The target is a bacterial DUF4145 domain-containing protein.

Target sequence: MVANGLRKQLATITNETTRTFVEESIKALEARLYRSAIVLSWVGAVSVLYDHVLSTCLNNFNAEAVRREAKWKAAKTQDDLARMKEFDFLQVLAALSVIGKSVKEELEVCLKLRNGCGHPNSLVVGEQRASAHIEMLIQNVFAKF

Starting minibinder: MARSAATRRRRSRQLTRKILEILAKNGLLDLFSSPEGEAKIFKILDQADPAKPPTFDEFLEAYARAQ

Predicted complex (target, then binder):
Amino acid sequence: MVANGLRKQLATITNETTRTFVEESIKALEARLYRSAIVLSWVGAVSVLYDHVLSTCLNNFNAEAVRREAKWKAAKTQDDLARMKEFDFLQVLAALSVIGKSVKEELEVCLKLRNGCGHPNSLVVGEQRASAHIEMLIQNVFAKF
Amino acid sequence: MARSAATRRRRSRQLTRKILEILAKNGLLDLFSSPEGEAKIFKILDQADPAKPPTFDEFLEAYARAQ
């Protein structure tokens, strides 16, 4: 079960808010609340990537962000990074080789699924779709960063 | 205002993170792990003004009125 895979990743997550998102994603998944699990796991994964940028390559991130949008104000916090649309954030990470092109494309699929969950009654999501989303996040984000 | 429809949808998705952060900071993220909470929170996210994330008190009022 992907829930057990997420539990293994909790041991490596030191940011308290990030741990909370992942913990609640596990609870949602076990309760068969797949839309919540998808949304919570995505927010957790993005928080991991924000922490990586902040600790490892923030100057490079800000330089690439300004190159793409001249009005970009230099980010210093997760809240600052969240000003960038998540799709654009993935493009910047790929341009900096923080993630590979194939990983970026898989994360774009995850983002598209998360966006579909935001509309009540517009998307039915089962265990298999939620599990594939979460497994992708484990393999490409939680286990790597 | 007329140019805002696509922007509202994009900011509404980014608003999801803000609401979840508010819930986490106030010890209420577990609402999203219950069927009633899931339904109410997704309704709030769908109806939210993307330009103005709710305050904690505004979220609680919206949650009490949902469904």

All structures and binding outcomes described here were computed, not measured.

## Trial 1: Leu29 and Phe42

Changing binder leucine 29 and phenylalanine 42 both to isoleucine sharply reduced predicted binding. In helix 2, Leu29 had packed against target Thr20, Phe21, Glu24 and Leu40; in helix 3, Phe42 had covered target Arg35, Val39, Cys117 and Gly118. The variant could not be docked reliably, leaving each substitution's share unclear.

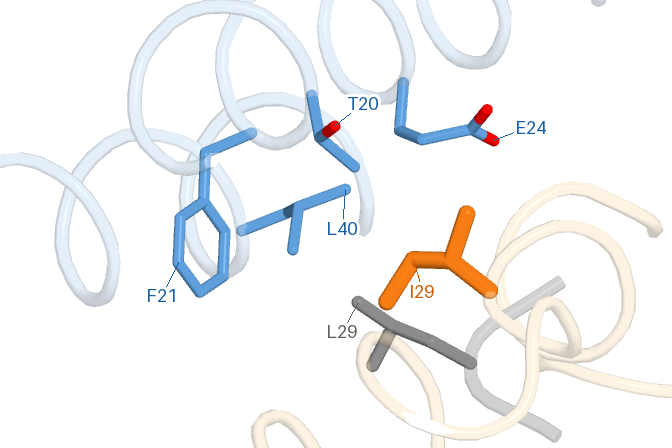
Leucine 29 to isoleucine near target Thr20, Phe21, Glu24 and Leu40, with the old side chain gray, the new one orange and target residues blue. Only one of the repeated predictions is pictured each time, with dashes for its possible hydrogen bonds; the description keeps to bonds found in a majority of the models.

## Trial 2: Phe42

Phenylalanine 42 to alanine, alone, was expected to give a far weaker binder. No dependable complex emerged. A methyl group presumably could not replace the ring's broad contact with target Arg35 and Val39.

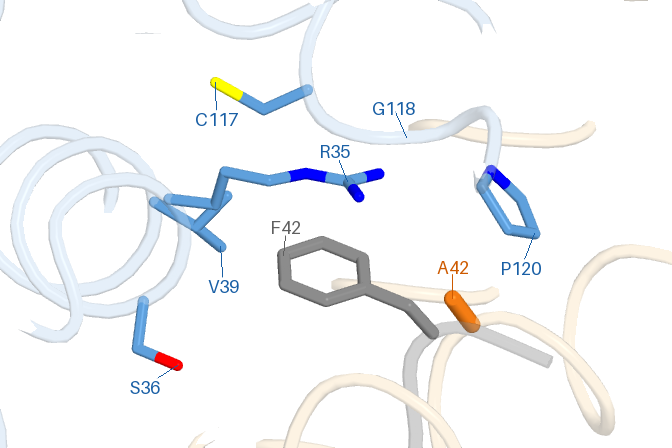
Phenylalanine 42 to alanine, overlaid on the earlier pose near target Arg35, Val39 and Cys117.

## Trial 3: Leu29 and Asp30

With leucine 29 to isoleucine and aspartate 30 to glutamate, predicted affinity decreased. Ile29 still reached target Glu24 and Leu40 but lost Thr20 and Phe21, while either acid at position 30 only grazed target Glu24. Isoleucine branches closer to the backbone, which probably suited this patch less well.

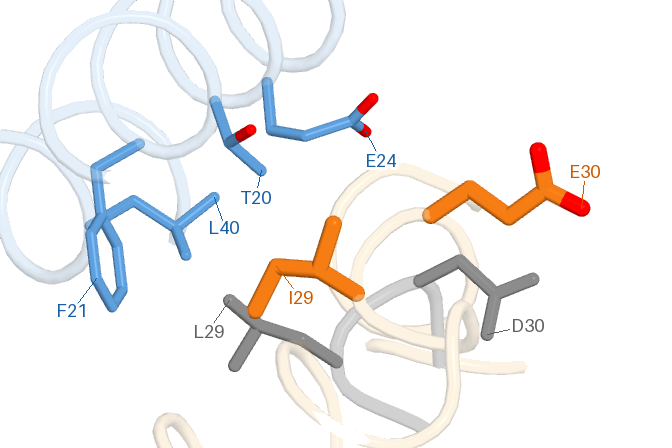
Leucine 29 to isoleucine and aspartate 30 to glutamate, with target Thr20, Phe21, Glu24 and Leu40.

## Trial 4: Arg13, Glu21 and Asp30

Arginine 13 to lysine, glutamate 21 to aspartate and aspartate 30 to valine together ranked far worse. Binder Arg13 and Asp30 had made only marginal contact, and Glu21 had sat near the like-charged target Asp79. Those contacts did not explain the drop, and the variant's placement was uncertain.

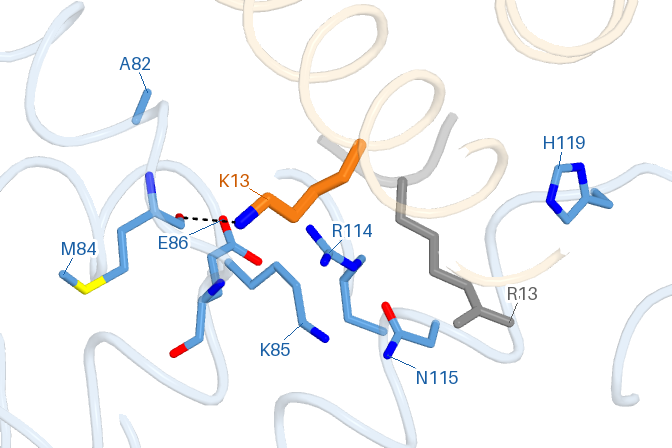
Arginine 13 to lysine near target Glu86, Arg114 and Asn115.

## Trial 5: Arg17 and Phe32

Arginine 17 to tyrosine plus phenylalanine 32 to histidine was predicted to diminish binding greatly. From helix 1, Arg17 had hydrogen-bonded to target Ser47 and the Val43 backbone; from helix 2, Phe32 had rested on target Ser36, Val39 and Leu40. Losing arginine's reach or putting a polar ring on hydrophobic surface could each have hurt, but there was no trustworthy model to inspect.

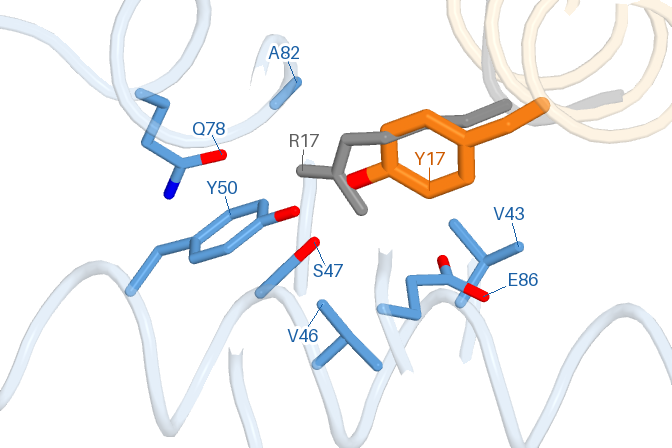
Arginine 17 to tyrosine, overlaid on the earlier pose near target Val43, Ser47 and Tyr50.

## Trial 6: Ala24

Alanine 24 to histidine improved predicted binding, and the variant became the current lead. This helix 1 alanine had hardly reached target Thr20 and Phe21, whereas histidine packed against both and against Thr17. The ring apparently filled unused space beside a partly polar, partly aromatic surface.

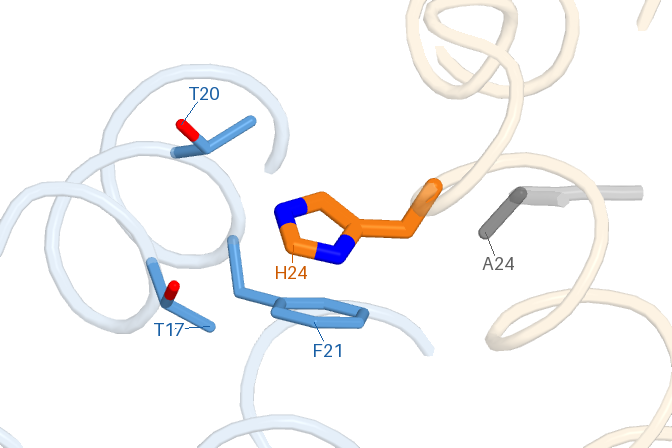
Alanine 24 to histidine beside target Thr17, Thr20 and Phe21.

## Trial 7: Phe32 and Glu38

Predicted affinity decreased steeply with phenylalanine 32 to leucine and glutamate 38 to aspartate. Binder Glu38, in helix 3, had packed on target Leu33 and hydrogen-bonded to both the side chain and backbone of Ser36, which binder Phe32 also touched. The smaller replacements may have fallen short, though no reliable structure confirmed it.

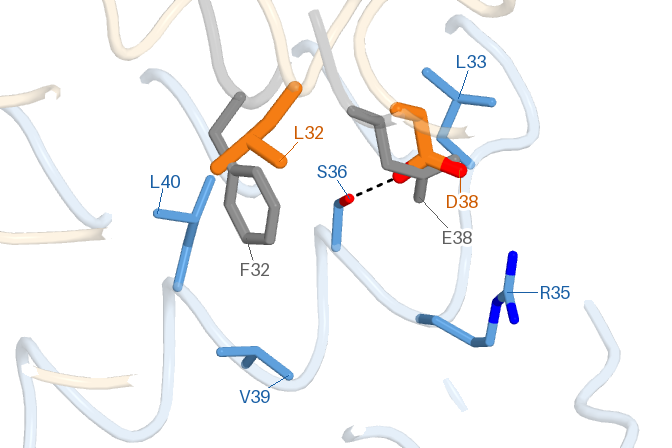
Phenylalanine 32 to leucine and glutamate 38 to aspartate near target Leu33, Ser36, Val39 and Leu40.

## Trial 8: Arg9 and Leu20

Arginine 9 to lysine with leucine 20 to valine ranked better, and both were carried forward. Neither residue at position 9 engaged the target consistently. In the current lead, Leu20 had packed only on target Val43, but Val20 reached Leu40 too. The compact side chain may have let helix 1 settle better, as binder Arg17 also gained contact with target Ala82.

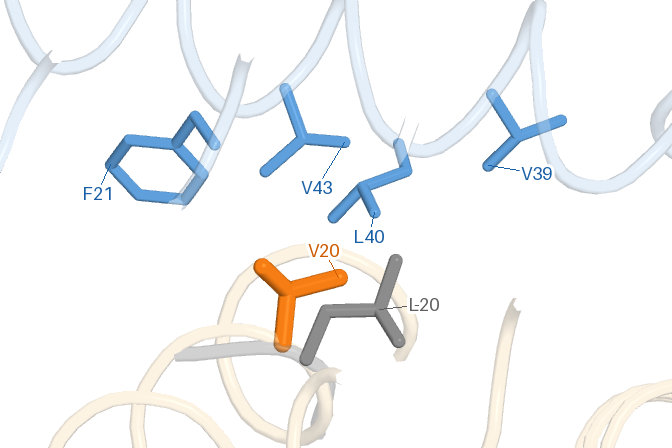
Leucine 20 to valine among target Phe21, Val39, Leu40 and Val43.

## Trial 9: Ala2, Glu21 and Ile22

Alanine 2 to lysine, glutamate 21 to leucine and isoleucine 22 to glutamate were predicted to boost binding, and all entered the current lead. Positions 2 and 22 made no lasting target contact. Leu21 replaced an acid near target Asp79 and packed on target Phe21 and Val43, so trading repulsion for hydrophobic contact was the likeliest explanation. Binder Arg13 also gained a salt bridge to target Glu86, and Arg17 a hydrogen bond to target Gln78.

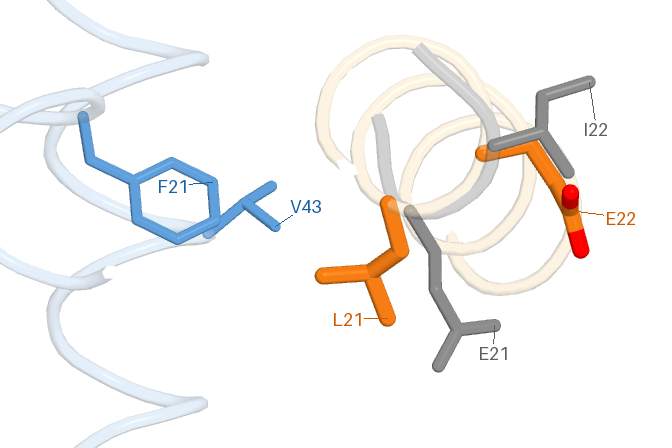
Glutamate 21 to leucine and isoleucine 22 to glutamate, with target Phe21 and Val43.

## Trial 10: Asp30, Ser33 and Lys52

Aspartate 30 to proline, serine 33 to alanine and lysine 52 to asparagine left predicted binding essentially unchanged and were not kept. In helix 2, Ala33 lost serine's hydrogen bond to target Glu24 but still touched Lys27 and Ala28. Pro30 gained packing on target Glu24, possibly compensating. Loop position 52 remained outside the interface.

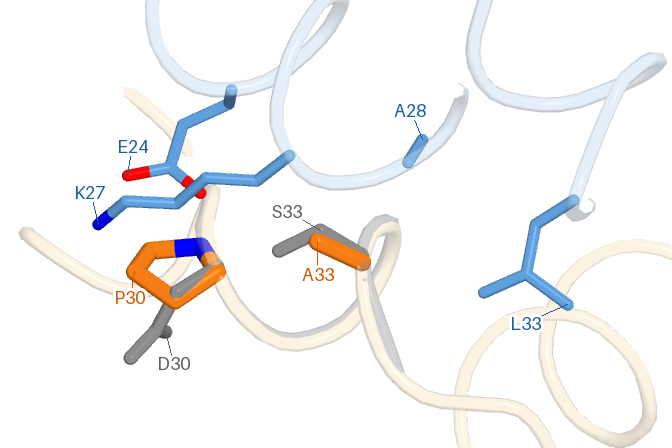
Serine 33 to alanine and aspartate 30 to proline near target Glu24, Lys27 and Ala28.

## Trial 11: Arg13, Asp30 and Glu38

A much weaker binder was expected from arginine 13 to leucine, aspartate 30 to alanine and glutamate 38 to aspartate. The binding mode became uncertain. Leucine could not keep Arg13's salt bridge to target Glu86, and aspartate may have been too short for Glu38's hydrogen bonds to target Ser36.

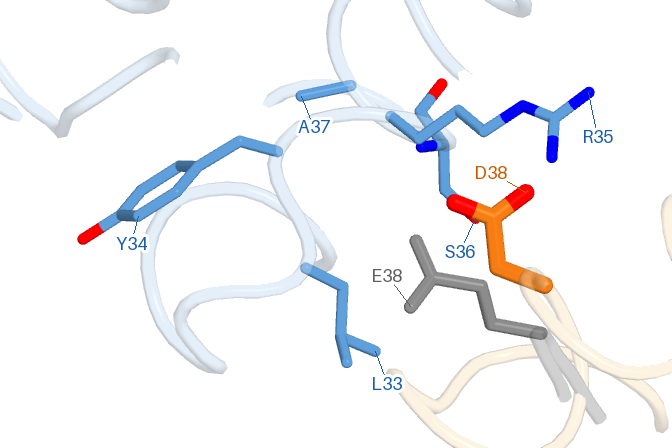
Glutamate 38 to aspartate, overlaid on the earlier pose near target Leu33 and Ser36.

## Trial 12: Glu38 and Phe42

Glutamate 38 to glutamine with phenylalanine 42 to leucine ranked far worse. Gln38 preserved glutamate's contacts and added a hydrogen bond to the target Arg35 backbone. Leu42, however, kept only target Arg35, losing Ser36 and Val39, and binder Asp46 lost its salt bridge to Arg35. The missing ring seemed the likelier cause, although the lost charge could have contributed.

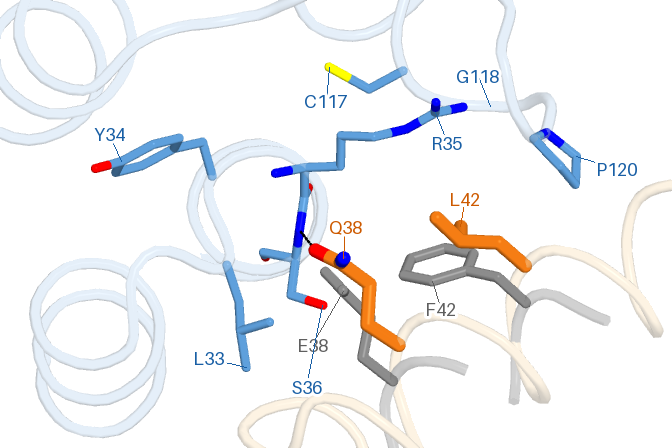
Glutamate 38 to glutamine and phenylalanine 42 to leucine near target Leu33, Arg35 and Ser36.

## Trial 13: Val20, Asp30 and Asp46

Predicted binding was reduced by valine 20 to alanine, aspartate 30 to glutamate and aspartate 46 to glutamate. Glu30 stayed peripheral, and Glu46 in helix 3 kept the salt bridge to target Arg35. By now Val20 had been touching target Phe21, Leu40 and Val43; alanine reached only Val43, probably underfilling the site. Binder Arg17 and Lys18 also lost their salt bridges to target Asp79.

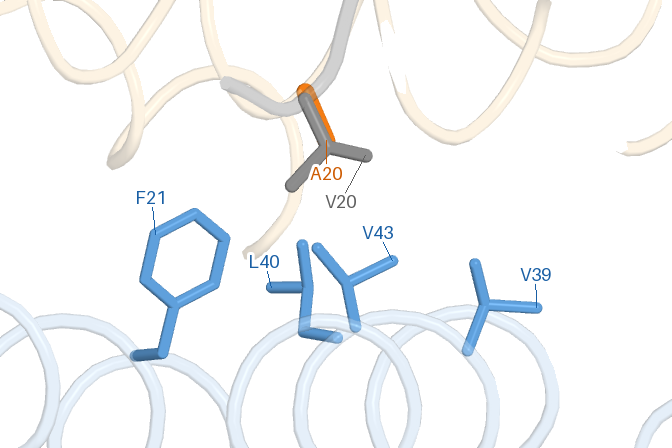
Valine 20 to alanine among target Phe21, Leu40 and Val43.

## Trial 14: Gln14, Arg17 and Phe42

Glutamine 14 to methionine, arginine 17 to glutamine and phenylalanine 42 to tryptophan ranked about the same, so the current lead stayed. Met14 lost a hydrogen bond to the target Ala82 backbone, and Gln17 traded polar links with target Gln78 and Asp79 for packing on Val43. Trp42 still covered target Arg35 and Val39 and hydrogen-bonded to Ser36. This, along with new contacts from binder Arg10 to target Arg83 and Lys85, may have offset the losses.

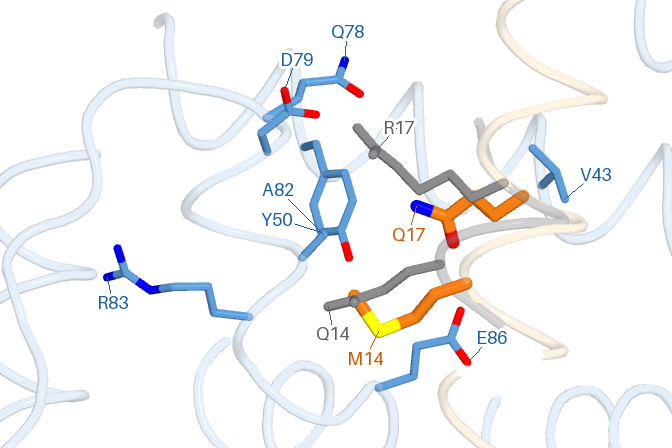
Arginine 17 to glutamine and glutamine 14 to methionine near target Val43, Gln78, Asp79 and Ala82.

## Trial 15: Val20

Changing valine 20 to leucine, its starting identity, decreased predicted affinity. Leu20 touched target Leu40 and Val43 but not Phe21, and neighboring binder Leu21 lost target Val43. This lone substitution supported valine's role in trial 8 and suggested that extra bulk here disturbed nearby packing.

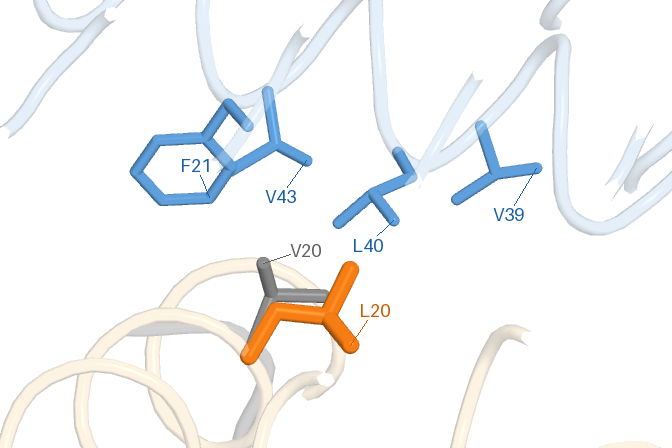
Valine 20 to leucine among target Phe21, Leu40 and Val43.

## Trial 16: Leu29, Phe42 and Asp46

Leucine 29 to arginine, phenylalanine 42 to tryptophan and aspartate 46 to serine were predicted to diminish binding severely. Arg29 kept target Thr20 and Glu24 but lost the hydrophobic Phe21 and Leu40, plausibly a poor setting for a charge. Ser46 exchanged the salt bridge to target Arg35 for contact with Pro120. Trp42, tolerated in trial 14, this time missed target Arg35.

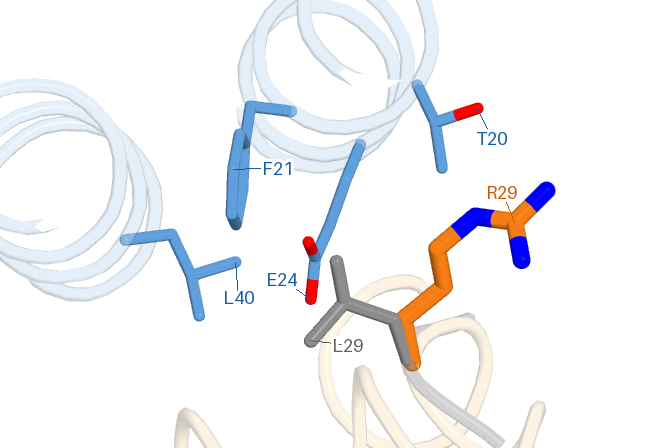
Leucine 29 to arginine near target Thr20, Phe21, Glu24 and Leu40.

## Trial 17: Lys18 and Val20

Lysine 18 to glutamate combined with valine 20 to leucine was expected to make a far weaker binder. Leu20 again missed target Phe21, and the charge reversal in helix 1 removed the salt bridge to target Asp79. The drop exceeded that from Leu20 alone, suggesting that this acidic region disfavored a negative partner.

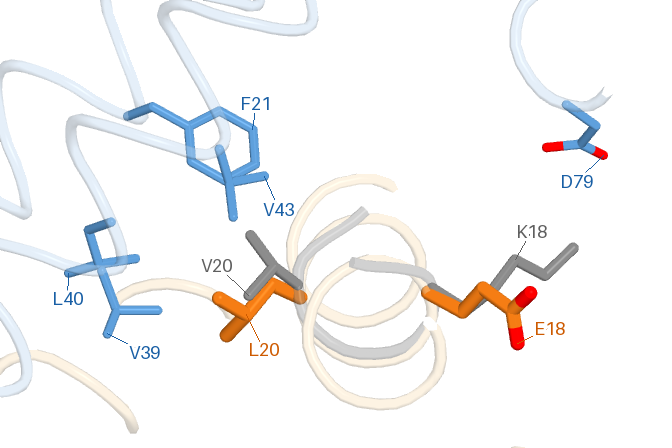
Valine 20 to leucine and lysine 18 to glutamate, with target Phe21, Leu40, Val43 and Asp79.

## Trial 18: Leu21

Leucine 21 to isoleucine made no clear difference to predicted binding and was not adopted. Both isomers packed on target Phe21 and Val43, so branching appeared to matter little here.

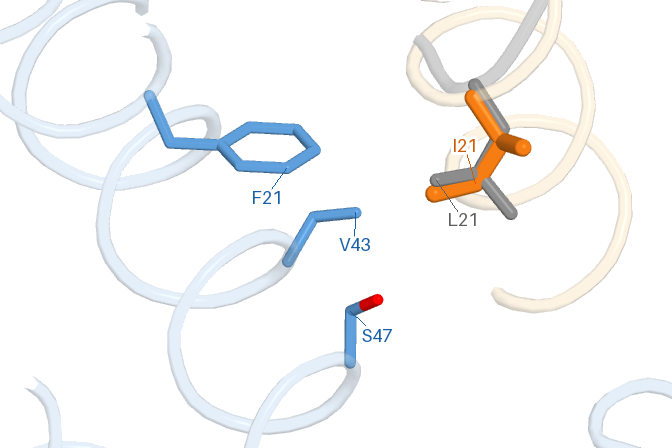
Leucine 21 to isoleucine beside target Phe21 and Val43.

## Trial 19: Arg17, Lys18 and Phe42

With arginine 17 to asparagine, lysine 18 to tyrosine and phenylalanine 42 to aspartate, predicted affinity decreased greatly. Both helix 1 substitutions gave up salt bridges to target Asp79, although Asn17 hydrogen-bonded to target Glu86 and Arg114. Asp42 paired with target Arg35 but lost the ring's packing on Ser36 and Val39. The new polar contacts apparently could not make up the difference.

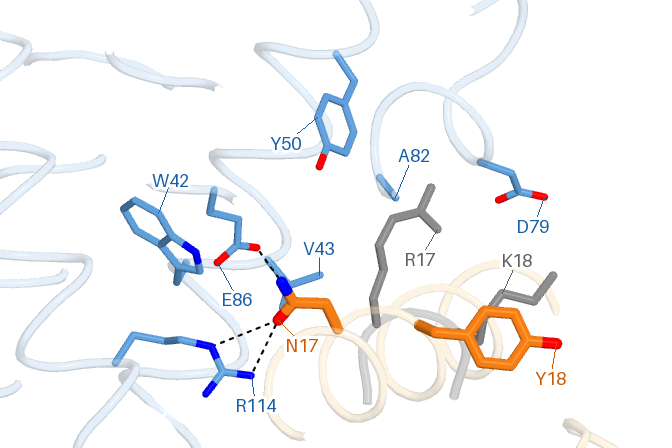
Arginine 17 to asparagine and lysine 18 to tyrosine near target Asp79, Glu86 and Arg114.

## The final design

The best design came from trial 9 and retained the substitutions of trials 6, 8 and 9. It ranked far better than the start, with a confidently modelled interface.

Final sequence: MKRSAATRKRRSRQLTRKIVLELHKNGLLDLFSSPEGEAKIFKILDQADPAKPPTFDEFLEAYARAQ

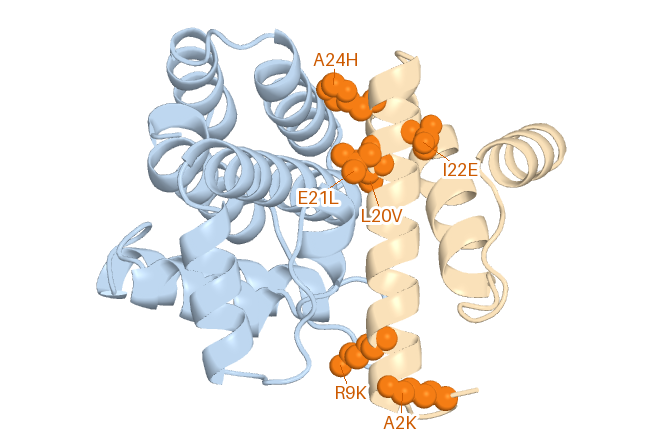
The final complex, with the target pale blue, the binder pale orange and side chains that differ from the start as orange spheres.

## What the predictions favored

The predictions favored close-fitting hydrophobic side chains over target Phe21, Leu40 and Val43: valine at binder position 20, leucine or isoleucine at 21, and leucine at 29, with histidine at 24 extending the contact to target Thr17. Around target Arg35, Ser36 and Val39, they favored a large aromatic at binder position 42. Binder Phe32 and Glu38 also looked worth keeping, though neither was changed alone.

At the edges, the best design matched charges, with binder Arg17 and Lys18 on target Asp79, Arg13 on target Glu86, and Asp46 on target Arg35. The Arg13 and Arg17 pairings appeared less essential, since some variants lost them without a predicted penalty.

The choices to avoid in the binder, some inferred from combined substitutions, were acids at 18 or 21, alanine or leucine at 20, isoleucine or arginine at 29, aspartate at 38, and a non-aromatic side chain at 42.